# Mutations in a nanobody modelled against a bacterial rubredoxin-like domain-containing protein

Target, a bacterial rubredoxin-like domain-containing protein: MWYCRVCGLEYDYSPWGGDERTPDHSICECCGIEFGYEDHTISSTRNYRQQWLSAGSKWFDPKRRPNNWDVSSQLGQVPISYR

Starting nanobody, numbered sequentially along the chain: QVQLQESGGGLVQAGGSLRLSCAASGSTDSIYRMGWYRQAPGKEREFVAGIYFNGITLYADSVKGRFTISRDNAKNTVYLQMNSLKPEDTAVYYCAVRDLRLPPNLGPGNDGMDYWGQGTQVTVSS

Here is the predicted structure of the unmutated complex.
């Protein structure tokens, strides 16, 4: 299992490839980050996350949001190096 | 297709301010990110500031605290307020747009952006 560096959304494939250096440039359906740009560094990832949370942690694609979704639980899935 | 129109460039004394505008027109309902880039003579184009569809902003370290990007979502227009200008800020400033209908433009110097404006000159005299 792989996780969005910003919001911790679980993926059944790696958005950054097996080497974590080959992003697919898709958009996280939760936080809206495009994989490969602002989630490349720890500081830019944290900057995007802080602003996303301050704006109410809204889903990019609201139809994909689970009914029992909890942002605090999902943030616990963010890879430790990107927290 | 998206058309970009930049304005607000000019000559200013060091320490001064300028406000750049970039209006996007055409098929603008899928604009994901708008941004400002700059290119000084003999240098590669570099990122200055960006703003996402959801209002999240990013700044290059060299302009953080001095420049402010903002967006009028209804008009698909971004603004760059540039304060405390330095001679090092002298460059042609380009507006650029990432459109979700297109794959990112991964060519050198494009930073994934799909459409580019013509540029506006900013000159900061010492």
């Amino acid at each position: 299992m792989w996780y969005c560096r910003v919001c911790g959304l679980e993926y059944d494939y790696s958005p950054w490839g097996g080497d974590e250096r080959t992003p697919d440039h898709s958009i996280c359906e939760c936080c809206g980050i495009e994989f490969g740009y602002e989630d490349h560094t720890i500081s830019s990832t944290r900057n995007y996350r802080q602003q996303w949370l301050s704006a109410g942690s809204k889903w990019f694609d609201p139809k994909r949001r689970p009914n029992n979704w909890d942002v605090s639980s999902q943030l616990g899935q963010v890879p430790i190096s990107y927290r | 297709q998206v058309q970009l129109q930049e304005s607000g460039g000019g000559l200013v004394q060091a320490g001064g301010s300028l406000r750049l505008s970039c209006a996007a027109s055409g098929s603008t309902d899928s604009i994901y990110r708008m941004g400002w880039y700059r290119q000084a003579p003999g240098k590669e184009r570099e990122f200055v500031a960006g703003i996402y569809f959801n209002g999240i902003t990013l700044y290059a370290d060299s302009v953080k605290g001095r420049f402010t990007i903002s967006r009028d979502n209804a008009k698909n227009t971004v603004y760059l307020q540039m304060n405390s200008l330095k001679p090092e800020d002298t460059a042609v400033y380009y507006c650029a747009v990432r459109d979700l209908r297109l794959p990112p433009n991964l060519g050198p110097g494009n930073d994934g952006m799909d459409y580019w404006g013509q540029g506006t000159q900013v000159t900061v005299s010492s």

All structures and binding outcomes described here were computed, and none was measured.

Trial 1. The variant carrying p.Pro104Arg and p.Gly112His, both in CDR3, was predicted to lose affinity relative to the starting design, which remained the current lead. Pro104 had rested against target His25, whereas Gly112 had no stable partner. The variant could not be placed on the target with confidence, so its contacts were unknown and neither mutation could be singled out.

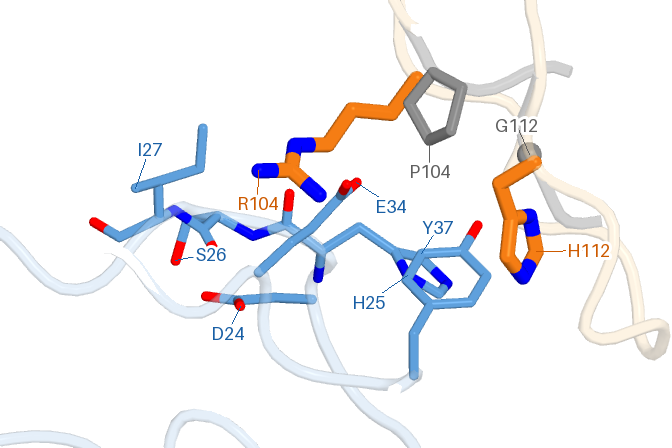
p.Pro104Arg and p.Gly112His overlaid on the earlier design's pose near target His25, Ile27 and Glu34, with old side chains gray, new ones orange and target residues blue. Throughout, dashed lines are the polar contacts of just the one model drawn; the text follows the consensus of the predictions, so the two can differ.

Trial 2. The CDR2 mutation p.Asn54Arg amounted to a downgrade in predicted binding and was discarded. Asn54 had only grazed target Cys31 and Tyr48. The longer arginine reached target Lys58, and binder Phe53 gained contact with target Cys31. Bringing two positive side chains together may have cost more than the added packing returned.

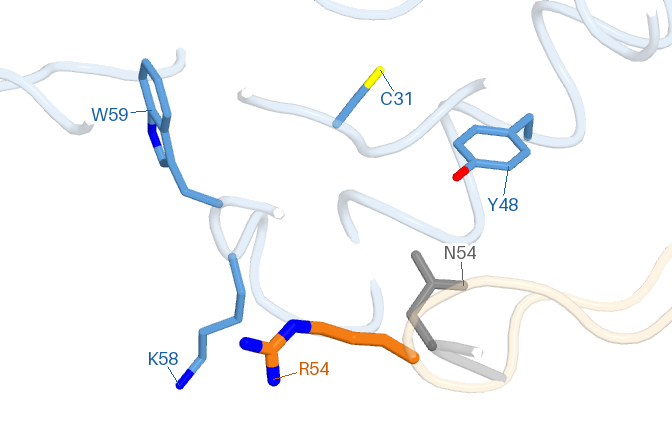
p.Asn54Arg with target Cys31, Tyr48, Lys58 and Trp59.

Trial 3. The modelled complex suggested that p.Tyr52Asn, in CDR2, greatly tightened binding, and this variant became the current lead. Tyr52 had hydrogen-bonded to target Glu38 and lain against both that residue and target Tyr48. Asparagine kept the hydrogen bond without the packing. Binder Tyr32 also lost its contacts with target Glu34, and binder Leu58 lost contact with target Glu38. A contact tally therefore did not explain the gain, but a compact amide may have served the carboxylate with less crowding than a ring.

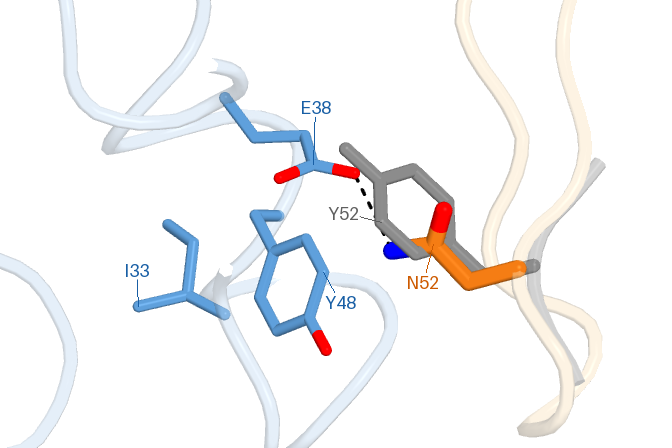
p.Tyr52Asn with target Ile33, Glu38 and Tyr48.

Trial 4. Weaker binding was computed for p.Leu100Lys, in CDR3, and it was not retained. Leu100 had sat against Ile27 on a target strand, whereas lysine merely brushed target Ile27 and Phe60. Binder Tyr32 regained its contacts with target Glu34, but binder Thr57 lost a hydrogen bond to target Gln51. A charged amine was probably a poor match for this nonpolar patch.

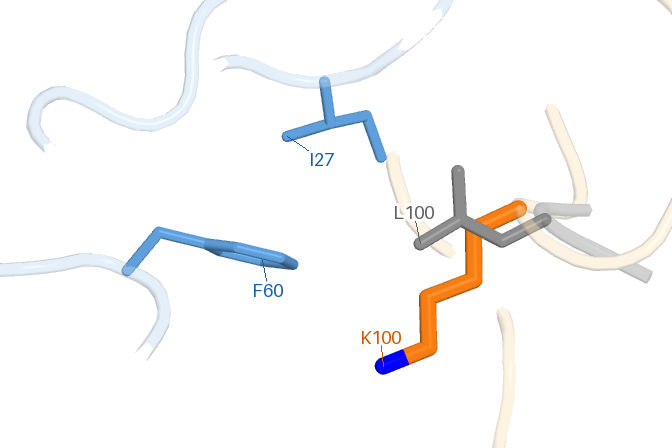
p.Leu100Lys with target Ile27 and Phe60.

Trial 5. With p.Ile56Leu and p.Thr57Tyr in CDR2, predicted affinity decreased, and the current lead stood. Like isoleucine, Leu56 nestled against Tyr48, Gln51 and Trp52 of the target helix. Tyr57 preserved the backbone hydrogen bonds to target Asn47 and Gln51 but replaced threonine's side-chain bond to Gln51 with packing. Binder Tyr32 and Asp111 lost packing with target Phe60 and Tyr37, respectively. Either mutation could have been responsible.

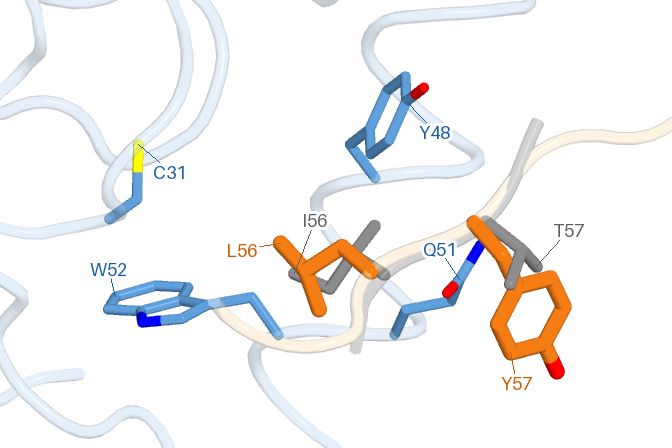
p.Ile56Leu and p.Thr57Tyr with target Tyr48, Gln51 and Trp52.

Trial 6. Evaluation of p.Leu106Phe, in CDR3, suggested essentially unchanged binding, so leucine was kept. Both side chains lay against target His25. The histidine ring apparently accepted an aliphatic or an aromatic partner, with no evident benefit from the larger one.

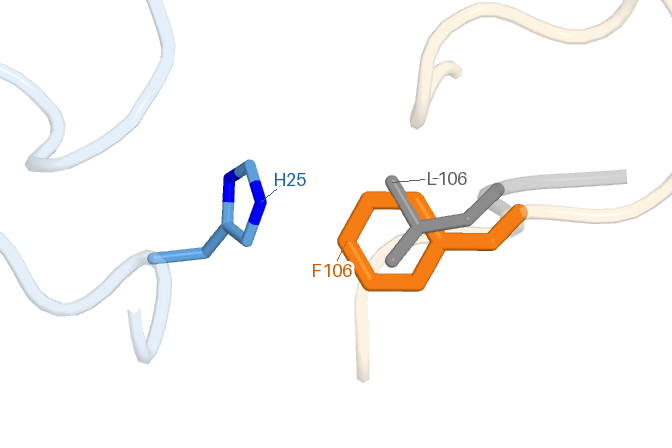
p.Leu106Phe with target His25.

Trial 7. The variant combining p.Leu106Glu and p.Asp111Tyr in CDR3 lost affinity in the model and was set aside. Glu106 maintained leucine's contact with target His25 and added a hydrogen bond to it. Asp111 had both touched and hydrogen-bonded to target Tyr37, whereas Tyr111 found no lasting partner. The binder's own Tyr37 also lost its hydrogen bond to target Tyr37. Weaker anchoring of that target residue was a plausible cause, although a penalty from Glu106 could not be excluded.

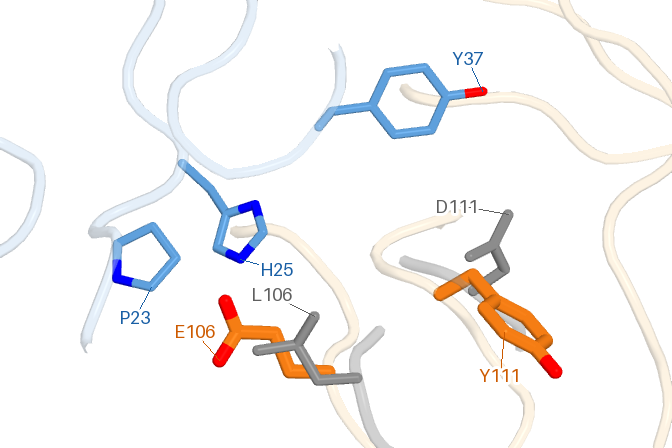
p.Leu106Glu and p.Asp111Tyr with target Pro23, His25 and Tyr37.

Trial 8. Together, p.Tyr32Val in CDR1 and p.Leu100Val in CDR3 represented a predicted downgrade to binding and were dropped. Tyr32 had contacted target Ile27 and Phe60 and hydrogen-bonded to the backbone of target Gly32. Val32 scarcely reached Ile27, while Val100 still met it as leucine had. Binder Arg33 lost its salt bridge to target Glu38, despite new CDR2 contacts with target Cys31 and Gly32. The larger contact changes lay around binder position 32, though its effect was not isolated.

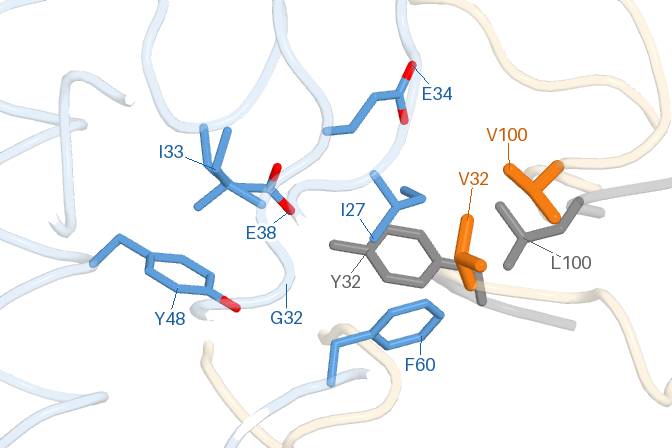
p.Tyr32Val and p.Leu100Val with target Ile27, Gly32, Glu38 and Phe60.

Trial 9. The model indicated that p.Tyr32Arg with p.Thr57Tyr greatly loosened binding relative to the current lead, and neither was adopted. Arg32 retained tyrosine's contacts with target Ile27 and Gly32, but not Phe60. It formed a salt bridge to target Glu38 while binder Arg33 lost its own, suggesting that the arginines competed for the carboxylate. Tyr57 again lacked threonine's side-chain bond to target Gln51, and contacts with target Tyr37 were lost. The penalty could not be apportioned between the mutations.

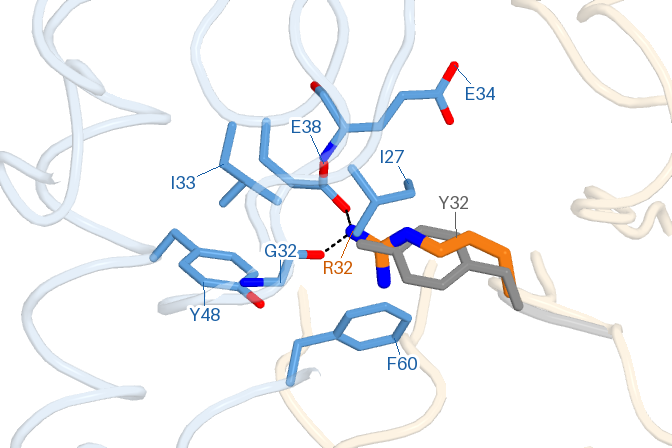
p.Tyr32Arg with target Ile27, Gly32, Glu38 and Phe60.

Trial 10. For p.Arg33Lys in CDR1 with p.Pro104Ser in CDR3, much weaker binding was computed, and the pair was rejected. Lys33 preserved arginine's salt bridges to target Glu34 and Glu38 and its contact with target Tyr37. Ser104 gave up proline's hold on target His25, and binder Leu100 came away from target Ile27. CDR3 may have loosened without the rigid proline, or lysine may have imitated arginine's broad guanidinium group poorly; the trial did not separate these possibilities.

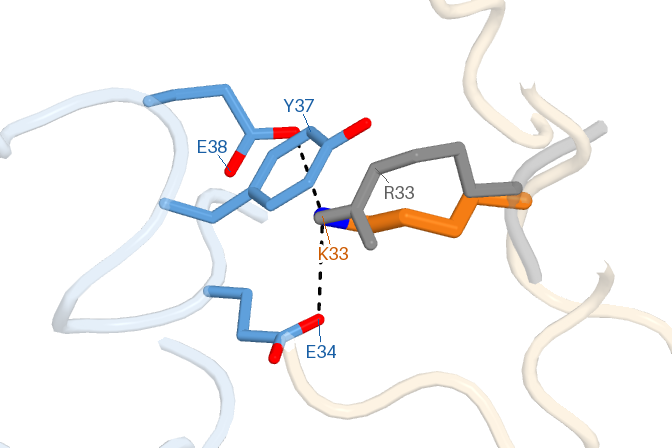
p.Arg33Lys with target Glu34, Tyr37 and Glu38.

Trial 11. The predicted affinity of the p.Leu100Met variant was roughly maintained, and the current lead was unchanged. Methionine leaned on target Phe60 instead of Ile27, while binder Tyr32 exchanged its Phe60 contact for a hydrogen bond to the target Glu34 backbone. Set beside the lysine result, this suggested that the patch tolerated a flexible side chain provided it was nonpolar.

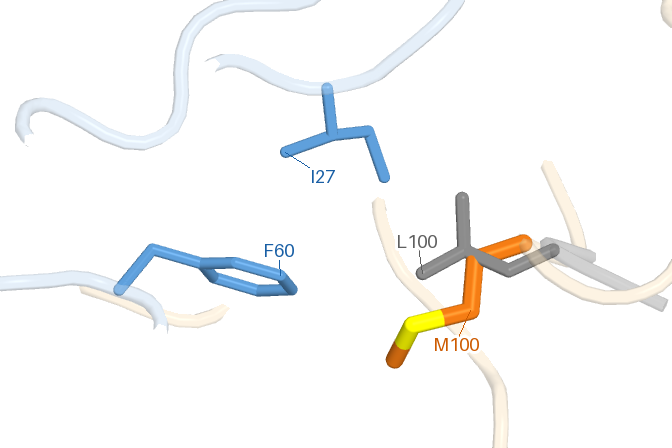
p.Leu100Met with target Ile27 and Phe60.

Trial 12. Modelling p.Arg33Tyr suggested far poorer binding, so arginine stayed. Arg33 had formed salt bridges to target Glu34 and Glu38 and rested against target Tyr37. No reliable binding arrangement emerged for the variant. Because an uncharged ring cannot form those salt bridges, this single mutation implied that the acidic pair needed a positive partner.

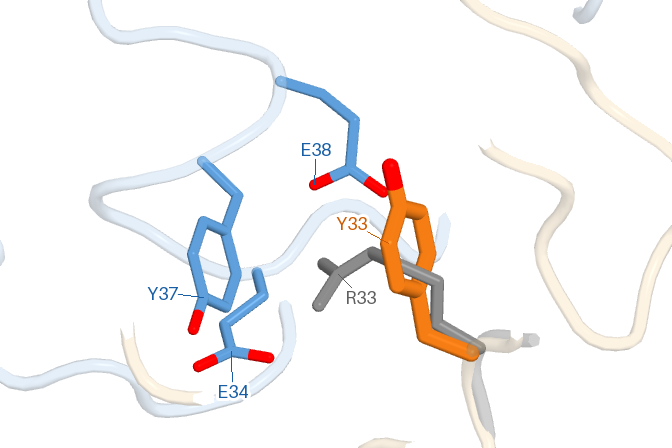
p.Arg33Tyr with target Glu34, Tyr37 and Glu38.

Trial 13. The variant bearing p.Tyr32Arg and p.Asn54Tyr was predicted to lose a great deal of affinity and was not carried forward. As in trial 9, Arg32 paired with target Glu38 and binder Arg33 lost that salt bridge. Tyr54, like asparagine, only skimmed the target around Cys31, Tyr48 and Phe60. The recurrence of a large loss with a different accompanying mutation implicated Arg32, although it was never tested alone.

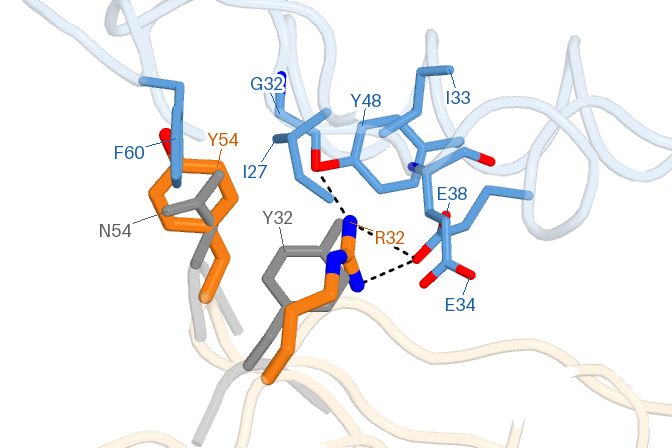
p.Tyr32Arg and p.Asn54Tyr with target Ile27, Gly32, Glu38, Tyr48 and Phe60.

Trial 14. The CDR3 mutation p.Arg98Lys proved about neutral for predicted binding and was not adopted. Lysine stayed against target Glu34 but did not reproduce arginine's salt bridge. Binder Tyr32 gained a hydrogen bond to the Glu34 backbone, and binder Leu100 took over its contact with target Phe60. This salt bridge thus seemed dispensable, at least while a positive side chain remained nearby.

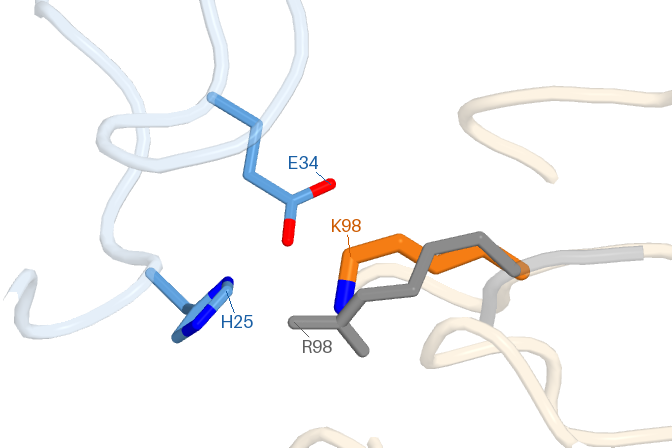
p.Arg98Lys with target His25 and Glu34.

Trial 15. The modelled complex suggested that p.Leu58Tyr in CDR2 with p.Gly107His in CDR3 tightened binding, and this variant became the current lead. Leu58 had made only glancing contact with target Tyr37, Ser44 and Asn47. Tyr58 lay against target Glu38 and hydrogen-bonded to it, while binder position 107 had no persistent partner before or after. Binder Tyr32 shifted its packing from target Phe60 to Glu34, binder Phe53 gained target Gly32, and hydrogen bonds to target Tyr37 and Gln51 were lost. The contacts pointed to Tyr58, but an indirect contribution from His107 remained possible.

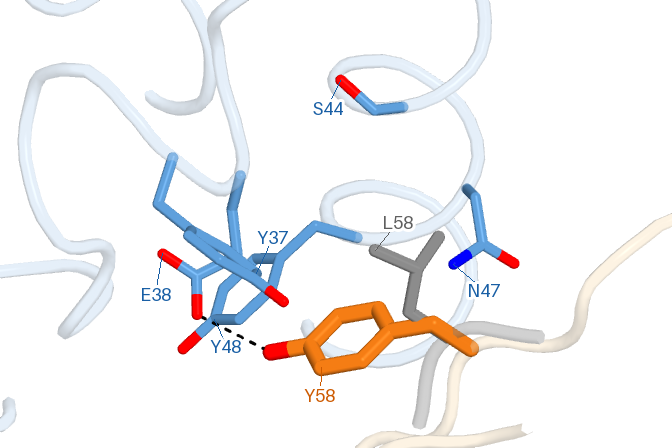
p.Leu58Tyr with target Tyr37, Glu38, Ser44 and Asn47.

Trial 16. For p.Tyr32Asn, the computed result was weaker binding than the current lead, and tyrosine was kept. Tyr32 had spanned target Ile27 and Glu34 and hydrogen-bonded to the target backbone at Gly32 and Glu34. Asparagine hardly reached Ile27. Although binder Asn52 gained a hydrogen bond to target Tyr48, the salt bridge between binder Arg33 and target Glu38 disappeared, as with every replacement of Tyr32. The tyrosine therefore appeared both to grip the target strand and to help position its neighbour.

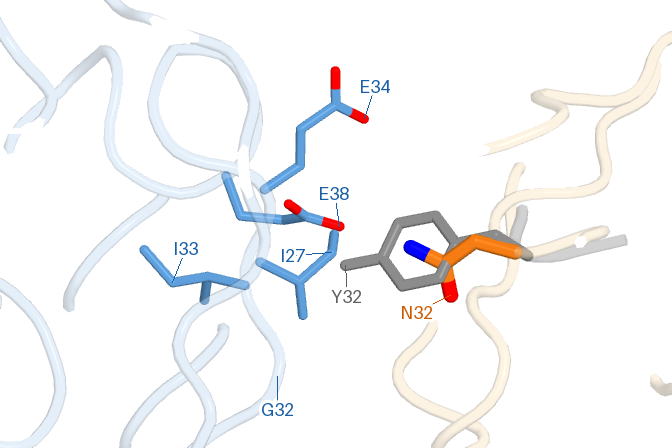
p.Tyr32Asn with target Ile27, Gly32, Glu34 and Glu38.

Trial 17. With p.Pro104Leu and p.Leu106Arg, predicted affinity decreased sharply, and both were discarded. Leu104 still contacted target His25, but Arg106 gave up leucine's packing there and only hovered near target His25, Glu34 and Tyr37. Binder Arg98 lost its salt bridge to Glu34, which trial 14 suggested was insufficient to explain the drop. Added positive charge, loss of proline's rigidity, or both may have unsettled CDR3.

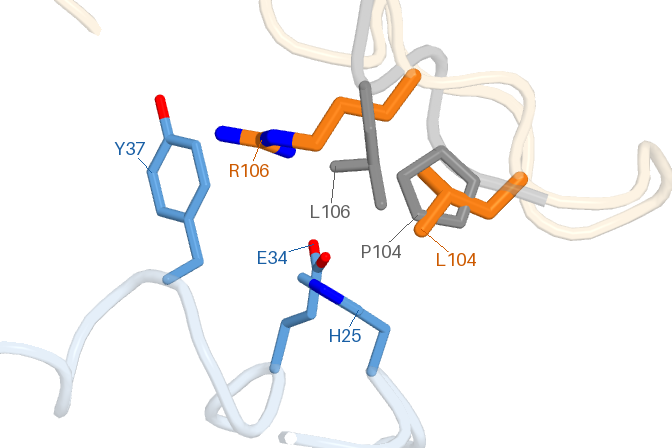
p.Pro104Leu and p.Leu106Arg with target His25, Glu34 and Tyr37.

Trial 18. Assessment of p.Leu106Gly suggested poorer binding, and leucine was retained. Glycine abolished the contact with target His25, and binder Asp111 lost its hydrogen bond to target Tyr37. Given that phenylalanine had been tolerated, this position probably needed a substantial nonpolar side chain, and glycine may also have made the loop more mobile.

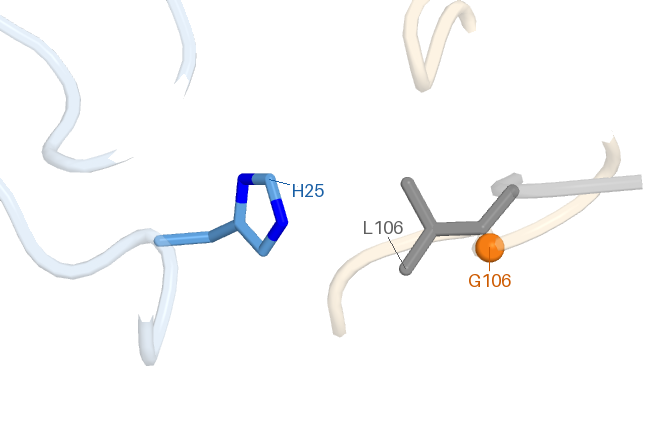
p.Leu106Gly with target His25.

The best design overall was that of trial 15, carrying p.Tyr52Asn, p.Leu58Tyr and p.Gly107His. It was predicted to bind far better than the starting nanobody, with a confidently modelled interface.

Final sequence: QVQLQESGGGLVQAGGSLRLSCAASGSTDSIYRMGWYRQAPGKEREFVAGINFNGITYYADSVKGRFTISRDNAKNTVYLQMNSLKPEDTAVYYCAVRDLRLPPNLHPGNDGMDYWGQGTQVTVSS

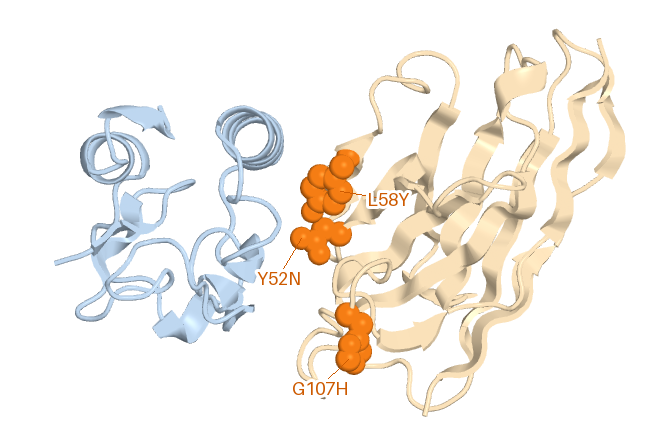
The whole final complex, with the target pale blue, the binder pale orange and side chains that differ from the start as orange spheres.

The predictions favored a binder organized around target Glu34 and Glu38. These were best served by arginine at binder position 33, a compact hydrogen-bonding asparagine at 52 and, probably, tyrosine at 58; either arginine or lysine sufficed at 98. Tyrosine was preferred at binder position 32, where it combined packing with hydrogen bonds to the target backbone.

Around this core, the models favored leucine or methionine at binder position 100 for target Ile27 and Phe60, and leucine or phenylalanine at 106 for target His25. Binder Pro104 beside target His25, Ile56 and Thr57 along the target helix, and Asp111 at target Tyr37 appeared worth preserving, although each was changed only in combination. Binder Phe53, against target Gly32 and Phe60, was never varied.

The predictions disfavored removing the charge at binder position 33, shrinking 32 or 106, restoring a bulky ring at 52, and adding positive charge at 54 or 100 and probably at 32. Additional contacts did not by themselves improve predicted binding, particularly when a new salt bridge displaced an existing one.